A nanobody against ClpS

A leucine on a helix lies at the heart of this site on ClpS, the ATP-dependent Clp protease adaptor protein from Marinilabiliaceae. The structures were computed, and changes in binding were judged from those predictions without any lab measurement.

Target sequence: MASYDKKDKKRRQDSENGHDHVLILHNDDVNTFDNVIDALVTFCDHDNIQAEQCATLAHYLGSCEIKRGTLPDLLEIHKMLTAQSLKVSIHQLIGP

Starting nanobody, numbered straight along its chain: EVQLVESGGGLVQAGGSLRLSCVASGITLSKNTIAWYRQPPGNERDWVATILDDYTVEADSVKGRFTVSRDNAKNTLYLQMNSLEPEDTATYYCWDYNNKIWGQGTLVTVSS

Here is the predicted structure of the unmutated complex.
Amino acid sequence: MASYDKKDKKRRQDSENGHDHVLILHNDDVNTFDNVIDALVTFCDHDNIQAEQCATLAHYLGSCEIKRGTLPDLLEIHKMLTAQSLKVSIHQLIGP
Amino acid sequence: EVQLVESGGGLVQAGGSLRLSCVASGITLSKNTIAWYRQPPGNERDWVATILDDYTVEADSVKGRFTVSRDNAKNTLYLQMNSLEPEDTATYYCWDYNNKIWGQGTLVTVSS
């Protein structure tokens, strides 16, 4: 259906662009919602609605996917978010 | 010609340690994004850890146990593997994201 078709197209596009990893935000007890939202907008290219949704999901579900990309790009973002005391991890989506 | 050569693999008991090396030629490692991957027997290559400049990130499965470092004078990347588990058994490869080149791999076998 439309959601399924969109997911398949996005996975193929990520593979063609070399977006083989994902950055995951984890819940923490240190940062306010506003701090998390500001960091996601600044470093992850989120709009405010997306950032608020991700911050909310991390809070209530424990984690949220915040960006897909190449390892070099995600490493840079991981560094910036860690400097803001956010808890982030990188996971492999597609093997080489 | 760009070449990556891994070494340091072998047989080790669970709980043990190994240090792998990846020696590069034809490139300056410190300018590239270099990663360690591993391929368990019969499986796909899994990302282990990456370094860019002096910043490193490890996969959750090895975080706290594996450490990446680099010796720029020797143009060599290291993977220090501690507290090894049987699930760490794999052929370990280094990968240069900038040139899209693999090394030949070095086999690590962790016995229980």

That leucine, the target's L75, shared its helical face with L71, P72, E76, H78, K79 and T82. The nanobody's CDRs covered this face, while its framework reached the target's strand residues H21, I90 and Q92 and the loop residue P96. Every swap below was made in the nanobody.

Round 1 made L52→A and Y55→D in CDR2. L52 had rested on the target's L75, while Y55 lay against L75, H78 and K79 and hydrogen-bonded to H78. The pair was expected to weaken the complex severely. No reliable binding position emerged, perhaps because both swaps took bulk away from the helix.

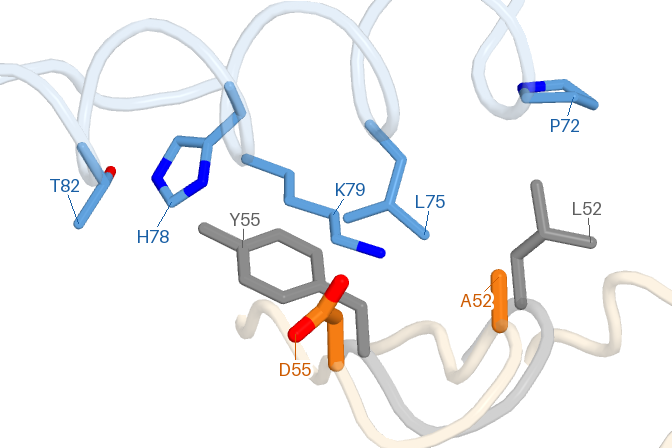
L52→A and Y55→D, with old side chains in gray, new ones in orange and the target's L75, H78 and K79 in blue. Throughout, dashed lines are the polar contacts of just the one model drawn; the text goes by what most predictions agree on, which may be fewer bonds.

Round 2 tried Y97→A in CDR3, where the tyrosine had touched the target's L71 and P72. Here, predicted binding got better, and the swap was kept. A97 touched only P72, and the nanobody's T50 shifted from L71 to L75. The large ring may have kept the binder from settling against the helix.

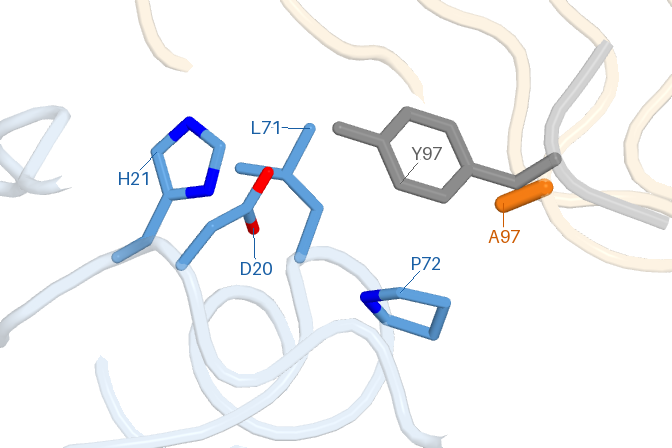
Y97→A near the target's L71 and P72.

Round 3 made T33→Y in CDR1, replacing a threonine that sat against the target's P72. Placed in the best design so far, it shifted modelled binding sharply for the worse. The complex could not be placed with confidence, possibly because the ring did not fit among the neighbors it had in this design.

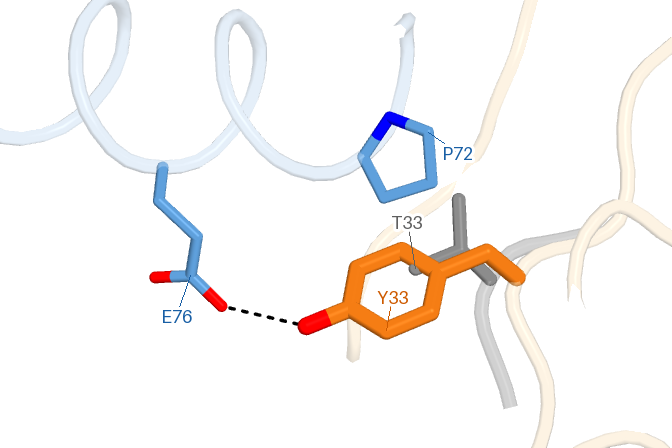
T33→Y near the target's P72 and E76.

Round 4 tested A35→T at a CDR1 position that only grazed the target's L71. The bottom line was much poorer predicted binding. No dependable complex was found, suggesting little room there for a branched side chain.

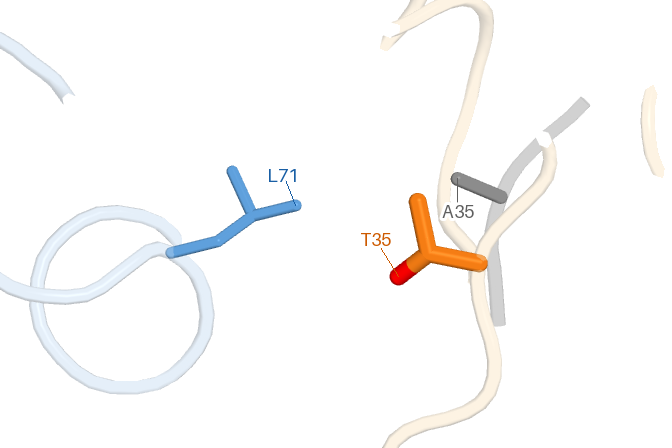
A35→T beside the target's L71.

Round 5 made T50→L in CDR2, where the threonine leaned on the target's L75. The sequence containing it was predicted to bind far more loosely, with no clear docking position. Leucine suits a nonpolar patch chemically, so its extra length may have been the problem.

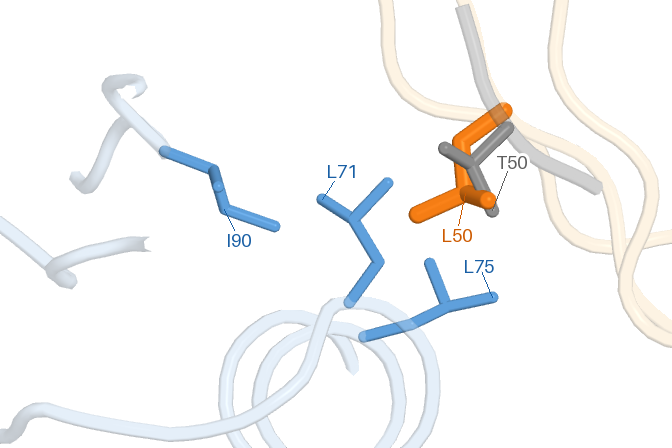
T50→L among the target's L71, L75 and I90.

Round 6 combined Y55→P and V57→L in CDR2. Y55 lay along the target's L75, H78 and K79, now with hydrogen bonds to both H78 and T82, and V57 nestled against L75, H78 and I90. For this pair, computed binding was much lower, and the arrangement became uncertain. Proline cannot replace tyrosine's side-chain hydrogen bonds and leucine may have crowded the helix, but their effects could not be separated.

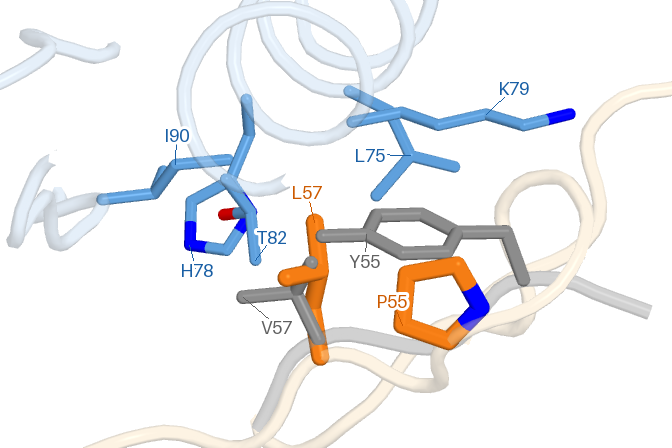
Y55→P and V57→L with the target's L75, H78, K79, T82 and I90.

Round 7 tried I51→P at a CDR2 residue that just brushed the target's L75. The swap was expected to weaken the complex greatly, and no convincing structure resulted. With so little direct contact at stake, proline probably disturbed the backbone supporting CDR2.

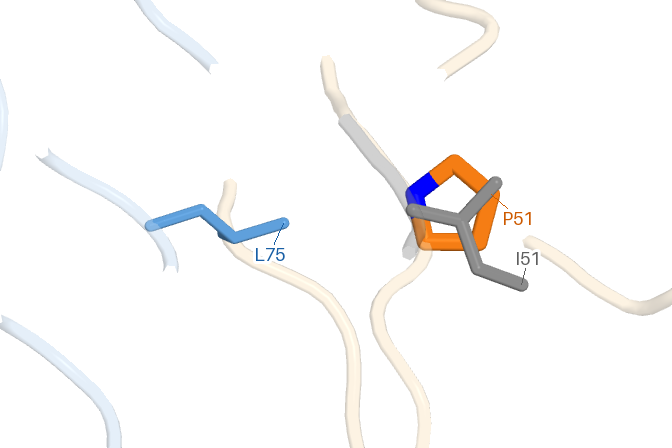
I51→P near the target's L75.

Round 8 paired Y55→D with K100→R. Y55 held its usual place on the target's L75, H78, K79 and T82, while K100 in CDR3 had no lasting contact. With these swaps, predicted binding got far worse, and the binder found no settled position. Losing the tyrosine seemed the likelier cause, though this round did not isolate it.

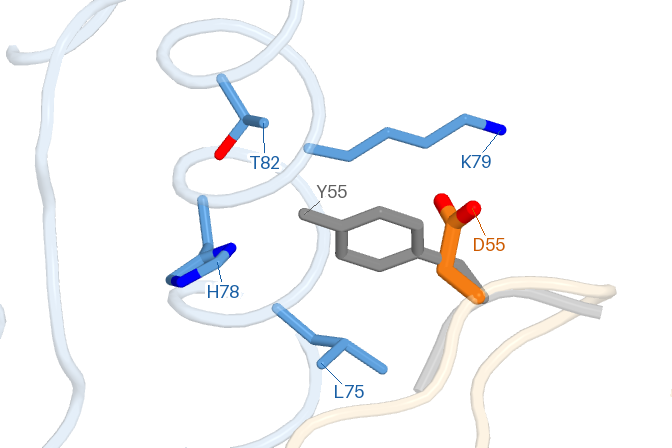
Y55→D with the target's L75, H78, K79 and T82.

Round 9 made A35→F and A97→W, replacing alanines that skimmed the target's L71 and touched its P72, respectively. In the best design so far, they moved modelled binding steeply downward and left no trustworthy complex. Either ring could have crowded the start of the helix.

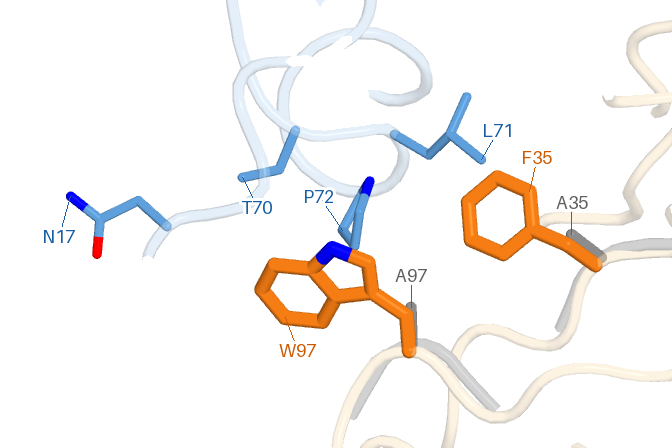
A35→F and A97→W near the target's L71 and P72.

Round 10 tested L52→Y in CDR2, where the leucine by now made only glancing contact with the target's L75. The upshot was improved predicted binding, and Y52 joined A97 in the best design so far. The tyrosine also only grazed L75, so the contacts did not explain the gain.

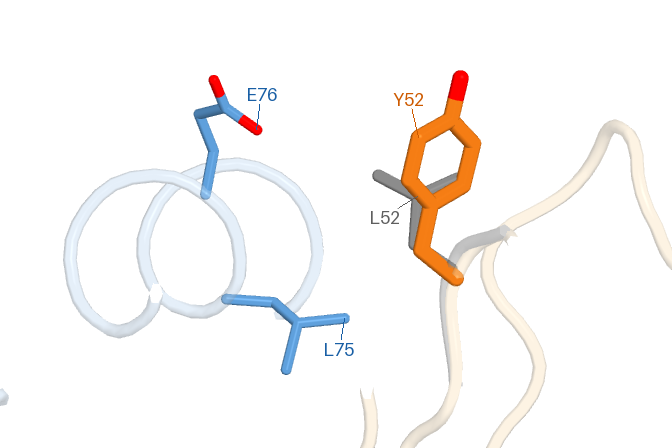
L52→Y near the target's L75 and E76.

Round 11 made Y55→F, removing just the hydroxyl from the residue that lay on the target's L75, H78 and K79 and hydrogen-bonded to H78 and T82. This sequence was predicted to bind much more loosely, without a well-defined position. The ring alone was apparently not enough, which pointed to the hydrogen bonds as an anchor.

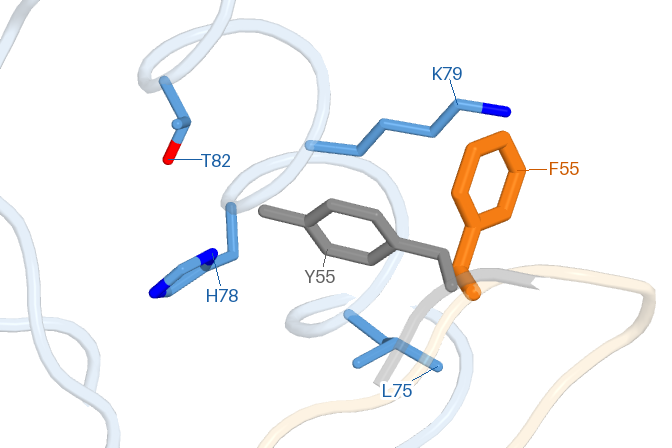
Y55→F with the target's L75, H78, K79 and T82.

Round 12 tried A35→V, again at the alanine lightly touching the target's L71. For this swap, computed binding was far lower, and no reliable complex formed. Valine is shaped like threonine but nonpolar, so size looked a better explanation than polarity for both results.

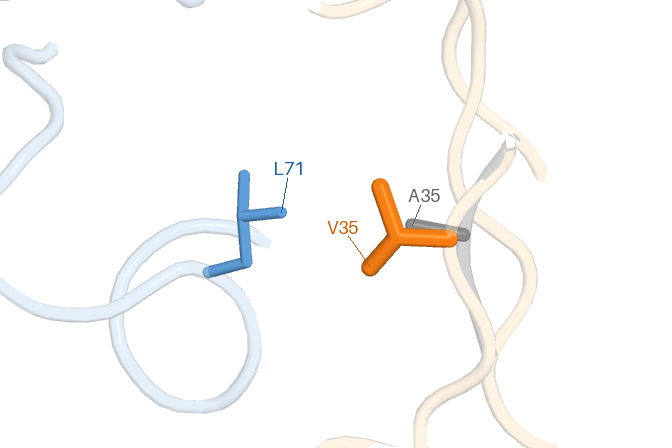
A35→V beside the target's L71.

Round 13 combined T33→V and D53→G. T33 sat against the target's P72, and D53 in CDR2 had no persistent contact. The pair was expected to weaken the complex drastically, leaving its geometry unresolved. The loss of threonine's hydroxyl or a loop loosened by glycine could have been responsible, but the contacts did not say which.

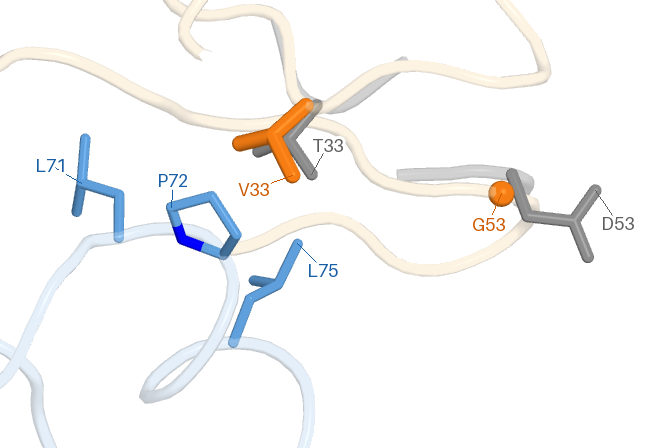
T33→V and D53→G near the target's L71, P72 and L75.

Round 14 made T33→Y and T50→V, at threonines touching the target's P72 and L75, respectively. This time, predicted binding got better, and both swaps were carried forward. Y33 spread across P72, L75 and E76 and hydrogen-bonded to E76, while V50 met both L71 and L75. Valine offers these leucines a nonpolar surface without adding length. Since T33→Y had fared badly in round 3, its fit probably depended on the nanobody's V50, Y52 or both, and neither new swap could take sole credit.

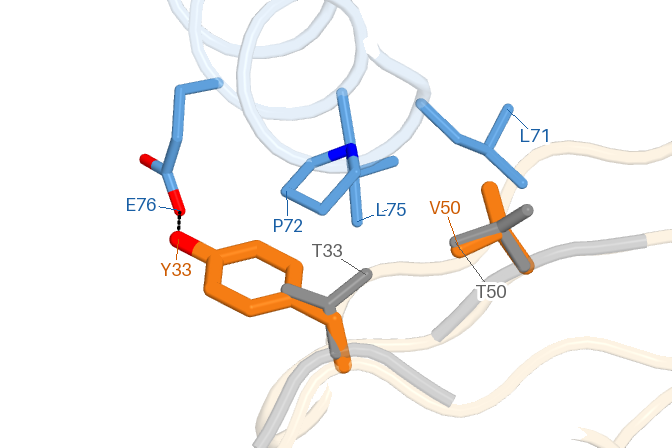
T33→Y and T50→V with the target's L71, P72, L75 and E76.

Round 15 paired Y33→F with V57→A. Y33 had covered the target's P72, L75 and E76, with a hydrogen bond to E76, and V57 had filled the space by L75, H78 and I90. Placed in the best design so far, the swaps shifted modelled binding very unfavorably, and no firm placement remained. One removed a hydroxyl and the other shrank a nonpolar contact, and either might have mattered.

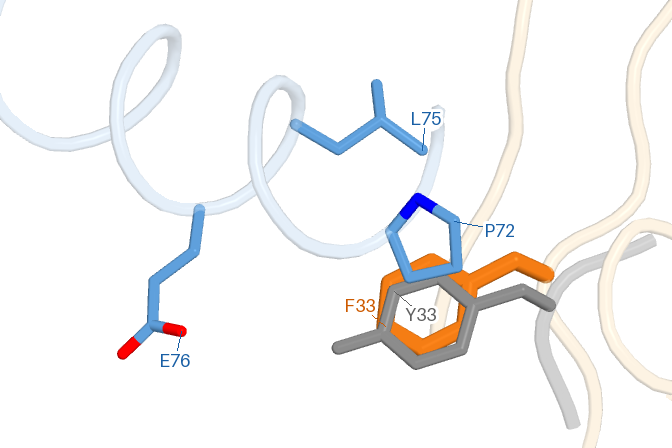
Y33→F near the target's P72, L75 and E76.

Round 16 tested Y55→D alone, at the tyrosine that still lay on the target's L75, H78 and K79 and hydrogen-bonded to H78 and T82. The bottom line was poorer predicted binding, so Y55 stayed. D55 formed a salt bridge with K79 but lost the other contacts, and an exposed charge pair apparently could not repay that loss. Unlike in rounds 1 and 8, the complex held its position, perhaps helped by the swaps kept since then.

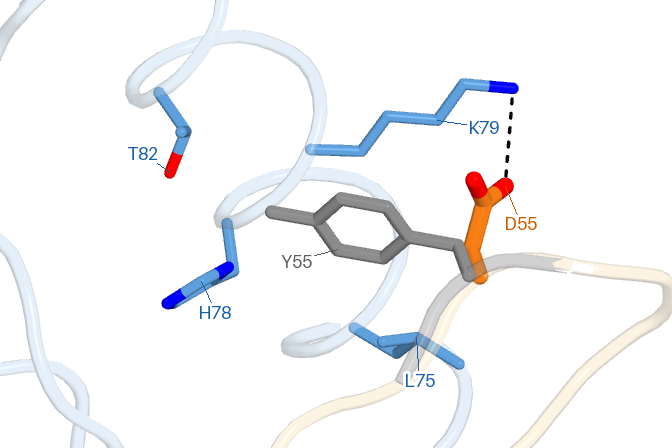
Y55→D with the target's L75, H78, K79 and T82.

Round 17 made Y52→R and Y55→M. Y52 had skimmed the target's L75 and E76, and Y55 had its same contacts with L75, H78, K79 and T82. The sequence containing both was predicted to bind far more loosely, with no credible docking position. Methionine lacks the ring and hydroxyl, which fitted the other results at position 55, though arginine may also have contributed.

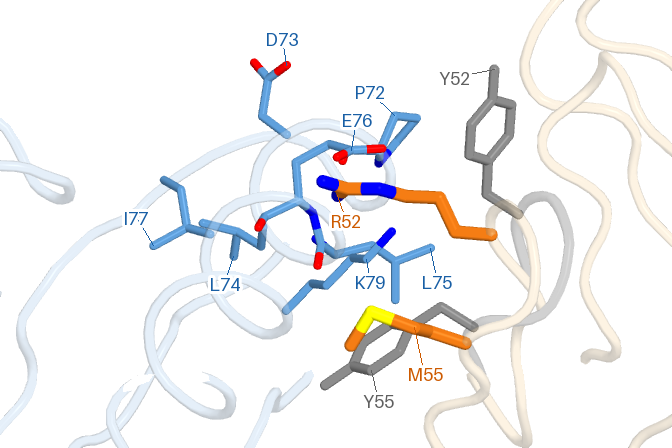
Y52→R and Y55→M near the target's L75, E76 and K79.

The best design overall came from round 14 and carried T33→Y, T50→V, L52→Y and Y97→A. Its interface was modelled with confidence, and its predicted binding was far better than that of the starting nanobody.

Final sequence: EVQLVESGGGLVQAGGSLRLSCVASGITLSKNYIAWYRQPPGNERDWVAVIYDDYTVEADSVKGRFTVSRDNAKNTLYLQMNSLEPEDTATYYCWDANNKIWGQGTLVTVSS

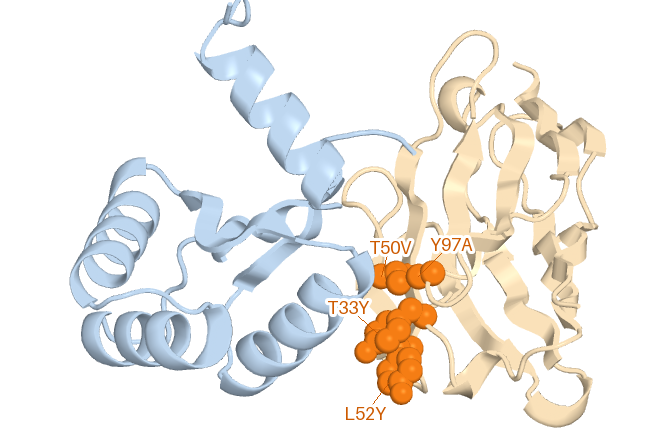
The final complex, with the target in pale blue, the nanobody in pale orange and the changed side chains as orange spheres.

For this target, the predictions favored compact nonpolar side chains over the helix, flanked by tyrosines that both pack and hydrogen-bond. The binder's Y55 was the clearest requirement, covering the target's L75, H78 and K79 and bonding to H78 and T82. Binder Y33 played a similar part at the target's P72, L75 and E76, but was favored only alongside V50 and Y52. Between them, the binder's V50 and V57 covered the target's L71, L75, H78 and I90, although V57 was never changed alone. Alanine was preferred at binder positions 35 and 97, and tyrosine over leucine at 52.

The nanobody's framework supplied the rest and was never varied. W47 lay against the target's H21, L71, I90 and Q92, R45 and W47 made backbone hydrogen bonds to Q92, and Y37, R45 and W102 gathered around the target's P96.

The predictions argued against anything larger than alanine at binder position 35, a big ring at 97, leucine at 50 and proline at 51. They also disfavored every replacement tried for Y55, even one that gained a salt bridge.